Fitting a helical minibinder to acylphosphatase

A leucine sits on a helix of an acylphosphatase from Alphaproteobacteria, with alanines and a proline to one side and a pair of arginines to the other. Glutamates border this small greasy patch, which was the site for a 63-residue minibinder made of two helices and a connecting loop. All structures and binding effects described here were computed, and none was measured.

The target sequence was MKARHLLISGRVQGVGYRDWLVRTAGAEGLAGWVRNRADGRVEALLAGPEPAVAAVLLACRRGPPAARVSNIEESFAEAPTEPGFHRLPTV

The starting binder was QLREELRELLAEMRRMLRIFLDFARRMDRSPDNRGEDREAFRRYLRSAVRYFRRRLEALRRRQ

Here is the predicted structure of the unmutated complex.
Amino acid sequence: MKARHLLISGRVQGVGYRDWLVRTAGAEGLAGWVRNRADGRVEALLAGPEPAVAAVLLACRRGPPAARVSNIEESFAEAPTEPGFHRLPTV
Amino acid sequence: QLREELRELLAEMRRMLRIFLDFARRMDRSPDNRGEDREAFRRYLRSAVRYFRRRLEALRRRQ
Repeated sequence: MKARHLLISGRVQGVGYRDWLVRTAGAEGLAGWVRNRADGRVEALLAGPEPAVAAVLLACRRGPPAARVSNIEESFAEAPTEPGFHRLPTV
Repeated sequence: QLREELRELLAEMRRMLRIFLDFARRMDRSPDNRGEDREAFRRYLRSAVRYFRRRLEALRRRQ
């Protein structure tokens, strides 16, 4: 199963984005993770059934209410090795 | 069995529909990036429809 790697730009840190994505991706049973990057972006890995990944990708374009997403860079990546969807430390 | 598989497929479809409807409502409330958001909405919706069509056809072939 391939995963989608995301780099999310905009007003996306300090707005509850990571917790929102943990809840949203978790509700769809996706595996993967989300973290802040030092450059101000949010980075995520989403793995799971194609339509669930697509739906969460769509939701990410808006994020939580306080977020203002300006761009999302998507690429394919290897699936995560751990089950569940987690917050990771900032890098 | 087949009935349980169909019920699970319908539940999956309902969850997806909720996400798409929520996004559409939020698109209507916010003017930012509406062109790109509409394009993404259409793209992902087409992908989901293709997936569910394939799944439904697979269930029909098992009759």

The leucine is target L58, and binder F20, F23, F41 and Y44 initially gathered around it. A script chose swaps in the binder, and each variant was compared with the parent sequence, meaning the best design up to that point.

The first variant carried Y51F, on the second helix, where the tyrosine had rested against target P51. The swap was predicted to make the binder hold the target less well. No reliable bound arrangement emerged. Phenylalanine lacks only the hydroxyl, so that group may have suited the polar edge near target E50, though no hydrogen bond had been seen to explain the loss.

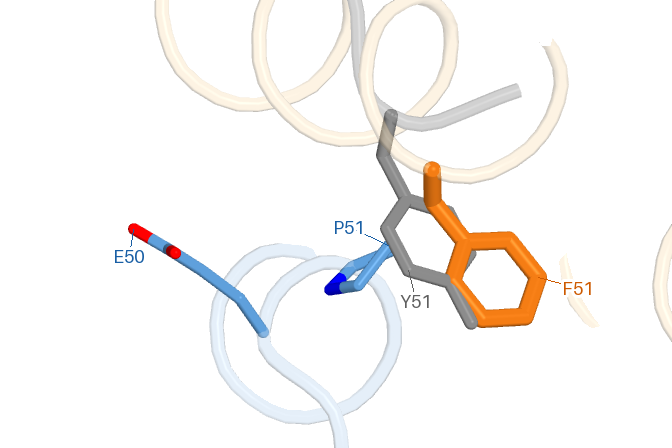
Y51F beside target E50 and P51, with the old side chain in gray, the new one in orange and target residues in blue. Throughout, dashed lines are the polar contacts of just the one model drawn; the text counts only contacts that most of the models share.

The next variant combined M16Y, G35P and A48S. M16, on the first helix, had lain over target P51, A52 and A55. On the second helix, G35 had made no lasting contact and A48 had grazed target P51. With these swaps, the parent sequence was predicted to be outperformed by a wide margin. Y16 kept the methionine's contacts and added a hydrogen bond to target E28, S48 settled against target P51, and P35 stayed clear. Binder R34 also reached the backbone of target V69. Tyrosine plausibly suited a flat nonpolar surface with an acid at its rim, although the credit could not be divided. This variant became the parent sequence.

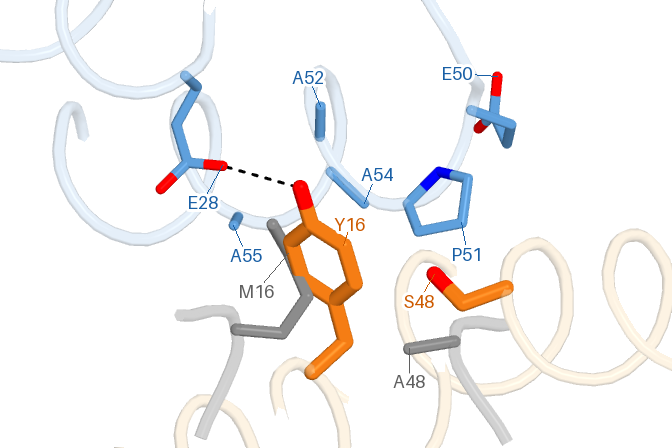
M16Y and A48S with target E28, E50, P51, A52, A54 and A55.

F23Y, M27D and R34Y came next. On the first helix, F23 had leaned on target L58 and M27 had brushed target R62, while R34 in the loop had bonded to the target V69 backbone, close to the like-charged target R61. The binder carrying these swaps greatly underperformed the parent sequence in predicted binding. It had no dependable placement on the target. A hydroxyl beside the leucine or the loss of the loop's bond could have been responsible.

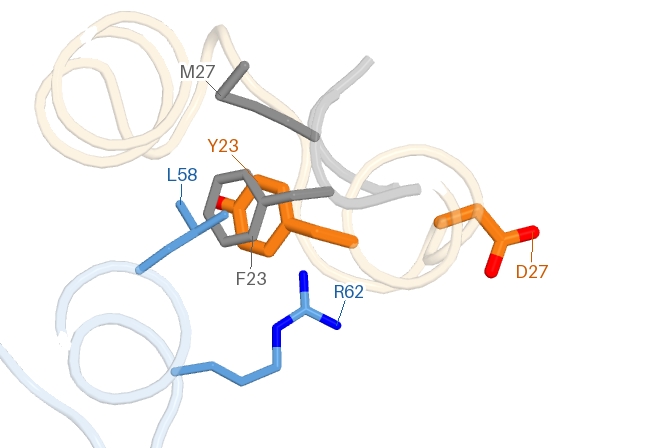
F23Y and M27D near target L58 and R62.

Another variant brought together F20W, S48V and F52R. F20, on the first helix, had covered target A54 and L58, and S48 and F52 had both met target P51. Predicted recognition of the target was much poorer. The complex could not be modelled with confidence. A larger ring, a branched side chain and a new charge had all entered the nonpolar patch, and any of them might have spoiled the fit.

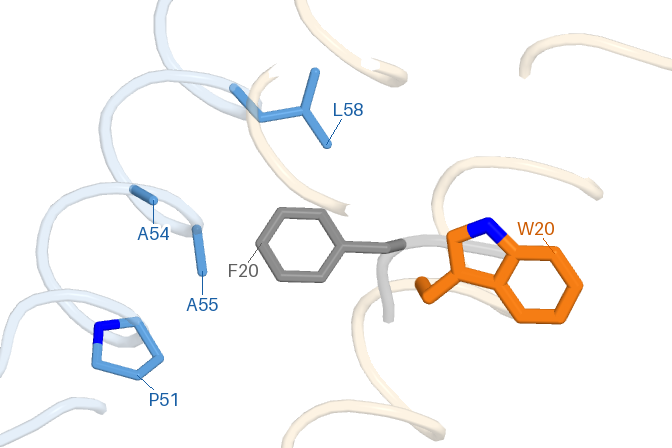
F20W with target P51, A54, A55 and L58.

In F23M, R26K and R34L, the outgoing residues were the ring against target L58, an arginine skimming target R62 and the loop arginine bonded to target V69. This variant was expected to bind less avidly than the parent sequence. M23 still touched target L58 and also reached A59, but K26 and L34 made no stable contact. Leucine cannot donate a side-chain hydrogen bond, so releasing the loop was one possible cost.

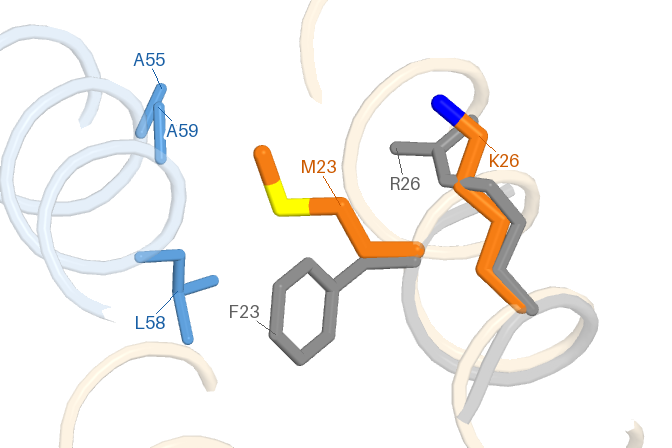
F23M and R26K near target A55, L58 and A59.

Y16V was then tried with E36Y and F41M. Y16 had bonded to target E28 and covered P51, A52 and A55, while on the second helix E36 had grazed target R61 and F41 had touched target L58. The swaps were predicted to make binding much worse. No trustworthy pose was found. Valine has neither the reach nor the hydroxyl of tyrosine, a plausible cause that the accompanying swaps left unproven.

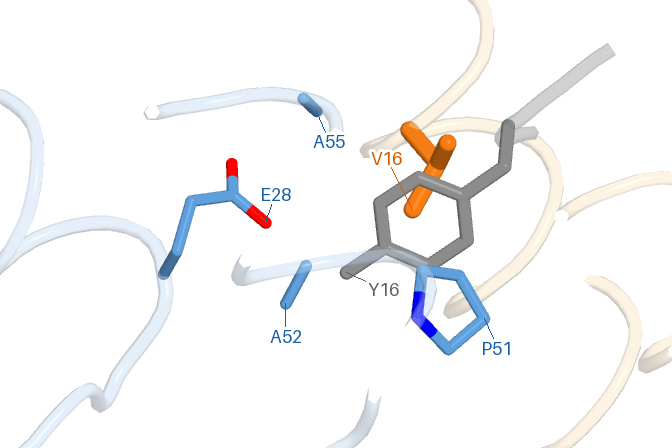
Y16V with target E28, P51, A52 and A55.

F23Y, Y44W and F52L altered three aromatic residues. F23 had met target L58 and F52 target P51, while Y44 had stretched across target A54, L57 and L58 to hydrogen bond with E74. Against this variant, the parent sequence remained by far the better predicted binder. The variant's position on the target was unresolved. Tryptophan may have been too bulky, but F23Y and a swap at 52 had each already appeared in a variant with the same problem.

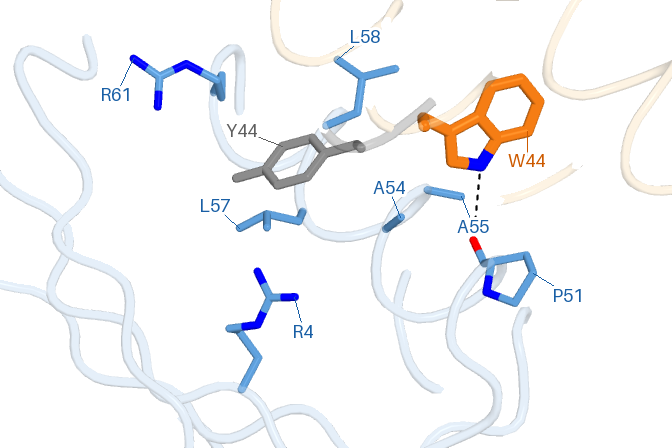
Y44W among target R4, A54, L57, L58 and R61.

R34Y, E36D and A40D all lay near target R61. R34 had sat close to it while bonding to the target V69 backbone, E36 had brushed it and A40 had rested on it. The binder carrying them fell far short of the parent sequence in modelled binding. Y34 lay against target R61 without the backbone bond, and D36 lost touch. D40 formed a salt bridge with target R61 but approached the acidic E74, and binder R43 came near target R4. These like-charge pairings and the lost bond may have outweighed the new bridge.

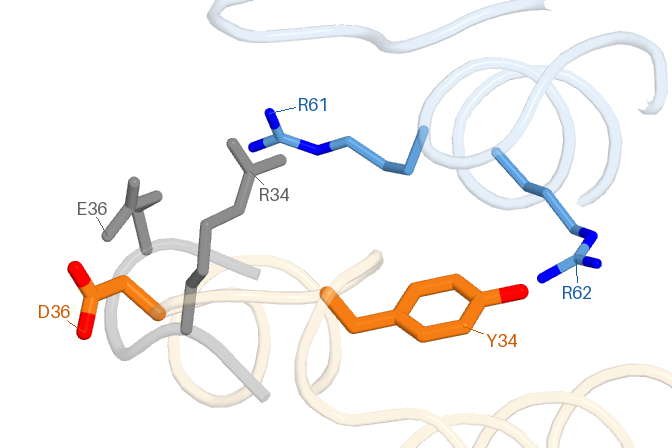
R34Y and E36D near target R61 and R62, with the old binder laid onto the new pose.

E36A was tested alone, replacing the glutamate that had only skimmed target R61. Predicted recognition of the target was better. A36 was just as peripheral, but binder R34 gained a hydrogen bond to the target R61 backbone. A small, helix-friendly residue may have let the neighboring loop settle more comfortably. The swap was carried into the parent sequence.

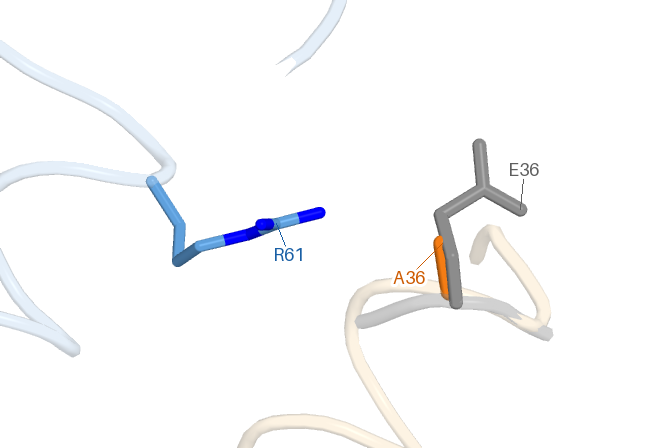
E36A beside target R61.

R26E, M27V and Y44A followed. R26 and M27 had made glancing contact with target R62, and Y44 had spanned target A54, L57, L58 and E74, with a hydrogen bond to that glutamate. The variant was expected to bind more avidly than the parent sequence. E26 rested on target R62, V27 still grazed it, and A44 touched only target L58. Binder F20 gained target A55 and F23 gained target R61, while A40 and F41 loosened their contacts. Removing a large ring may have let the first helix seat better, and removing a positive charge near target R62 may also have helped. All three swaps were carried forward.

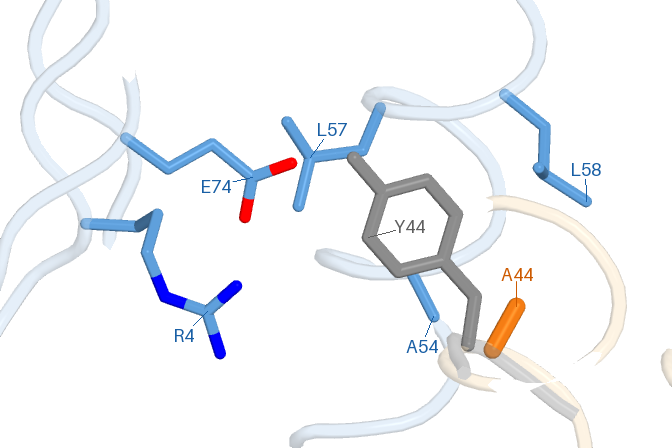
Y44A with target R4, A54, L57, L58 and E74.

The next swaps were F20H, E26D and A40R. F20 had covered target A54, A55 and L58, E26 had lain on target R62, and A40 had lightly touched target L58 and R61. Together the swaps were predicted to weaken binding greatly. D26 and R40 made salt bridges with target R62 and E74, respectively, but H20 lost target A55 and the binder's R34 lost its bond to target V69. Exposed salt bridges often contribute little, and perhaps could not pay for a more polar ring in the greasy center.

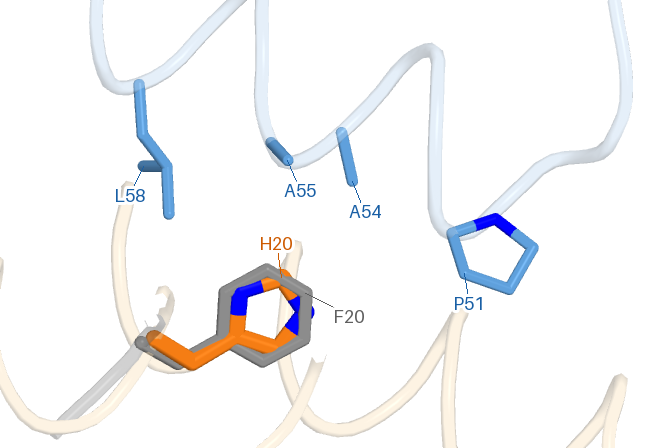
H20 replacing F20 over target P51, A54, A55 and L58.

D32R, D37N and S47G changed a loop residue with no lasting contact, an aspartate salt-bridged to target R61 and a serine hydrogen bonded to target E50. The parent sequence was predicted to be roughly matched. R32 lay against the like-charged target R68 and, with binder N33, took over bonding to the target V69 backbone from R34. N37 hydrogen bonded to target R61, and although G47 hardly reached target E50, binder R54 bridged to it. These replacements seemed to balance the losses, and the parent sequence was kept.

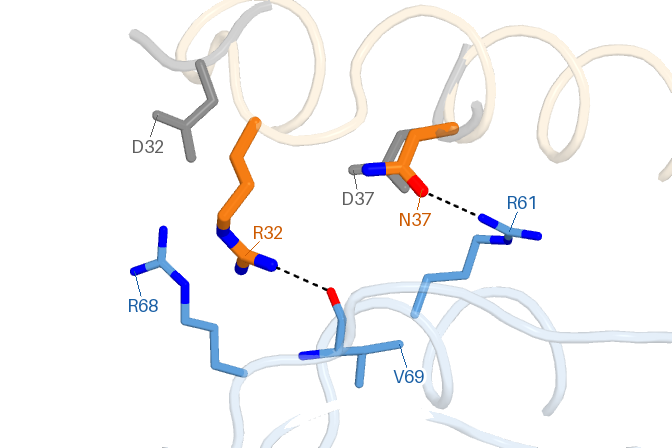
D32R and D37N near target R61, R68 and V69.

In F20Y, A40P and S48A, the old residues were the ring over target A54, A55 and L58, an alanine grazing target L58 and R61, and a serine against target P51. The binder carrying these swaps underperformed the parent sequence in predicted binding. Y20 kept the ring's contacts and bonded to the target P51 backbone, and P40 met target R61, but A48 lost contact. The links from binder R34 to target V69 and binder D37 to target R61 also disappeared, possibly because proline distorted the second helix.

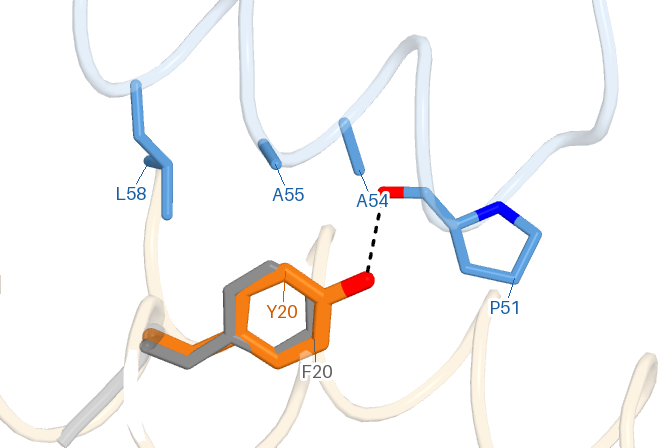
F20Y with target P51, A54, A55 and L58.

Y16L was a single swap of the tyrosine that bonded to target E28 and covered P51, A52 and A55. Predicted recognition of the target was much poorer. L16 reached only target P51 and A52. Binder I19 moved onto target E28 and A55, while binder F20, R43 and A44 lost contacts with target A54, E74 and L58, respectively. This isolated the tyrosine's importance: its ring and hydroxyl together probably helped position the whole interface.

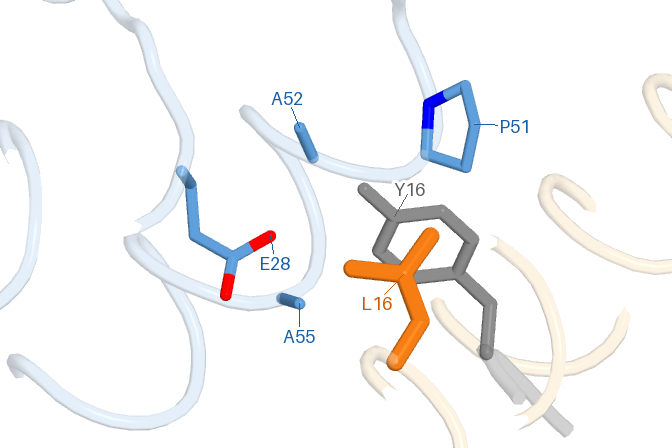
Y16L with target E28, P51, A52 and A55.

D32R, N33A and S47G replaced two loop residues that had no stable target contact and the serine bonded to target E50. The variant was expected to bind about as well as the parent sequence. R32 again lay against target R68, A33 stayed clear and G47 only brushed target E50. The serine's hydrogen bond therefore looked dispensable, and the parent sequence was unchanged.

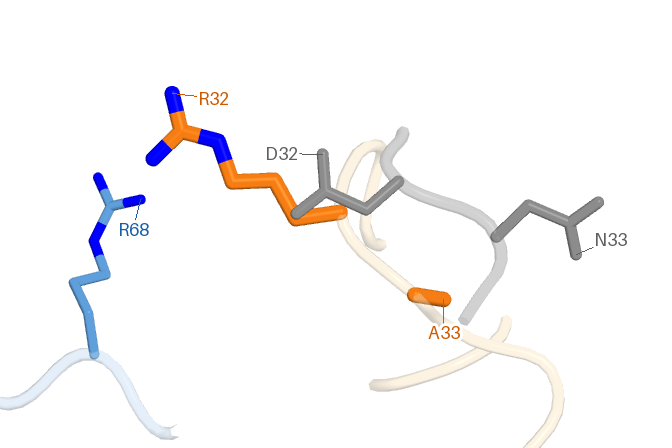
D32R and N33A near target R68.

E26M, on its own, replaced the glutamate resting on target R62. It was predicted to make no real difference to binding. M26 rested on the same arginine, which suggested that a long side chain could serve here without a negative charge. E26 was retained.

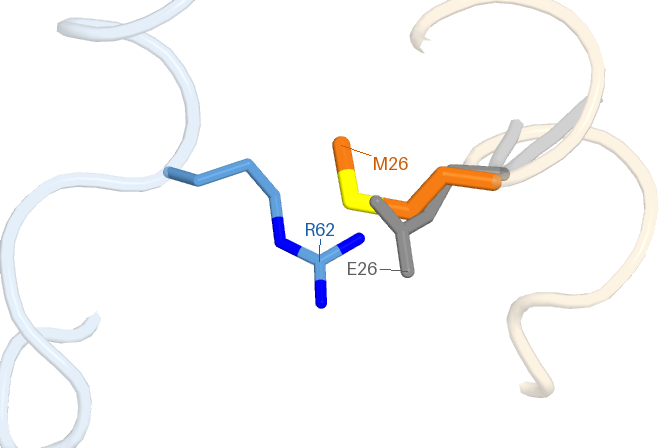
E26M beside target R62.

F20M, V27T and A36M exchanged the ring over target A54, A55 and L58 and two small residues that grazed target R62 and R61. The parent sequence was predicted to remain much the better binder. M20 touched only target L58, and T27 and M36 stayed marginal. Binder Y16 lost its bond to target E28, and S47 and S48 drew back from target E50 and P51. A flexible chain probably covered the alanines less well than a flat ring, though the swap was not tested alone.

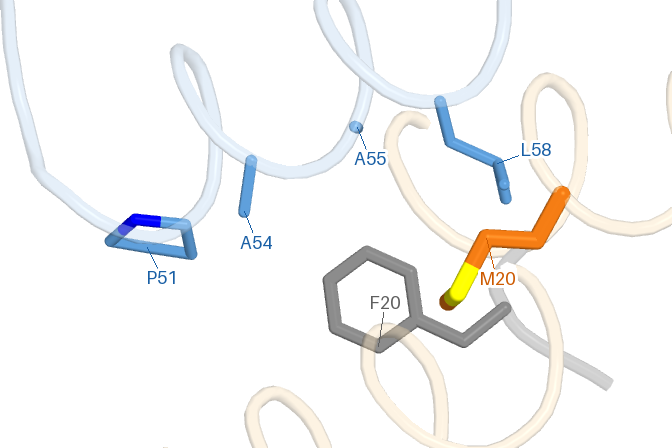
F20M with target P51, A54, A55 and L58.

The best design overall carried M16Y, R26E, M27V, G35P, E36A, Y44A and A48S. It had a confidently modelled interface and was predicted to bind far better than the starting binder.

Its sequence was QLREELRELLAEMRRYLRIFLDFAREVDRSPDNRPADREAFRRALRSSVRYFRRRLEALRRRQ

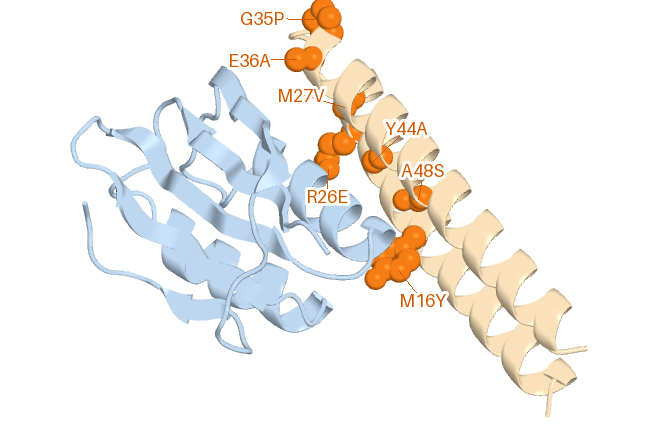
The whole final complex, with the target in pale blue, the binder in pale orange and side chains that differ from the start as orange spheres.

The predictions favored aromatic side chains laid across the target's nonpolar patch. The clearest cases were binder Y16, covering target P51, A52 and A55 while bonding to E28, and binder Y51, near target P49, E50 and P51, where even phenylalanine fared worse. Binder F20 over target A54, A55 and L58, F23 against target L58 and R61, and F52 against target P51 completed the core. Every variant that changed these phenylalanines scored lower, though always with other swaps present.

Around that core, the predictions favored alanine at binder position 36, accommodated small residues at 44 and 48, and accepted glutamate or methionine at 26. The polar rim paired binder R15, D37 and R43 with target E28, R61 and E74, and the loop's R34 bonded to the target V69 backbone, while positions 32, 33, 37 and 47 tolerated the changes tried. The predictions argued against aliphatic residues at 16 and, less directly, against proline at 40, like charges brought together near target E74 and R4, and giving up core coverage for extra salt bridges.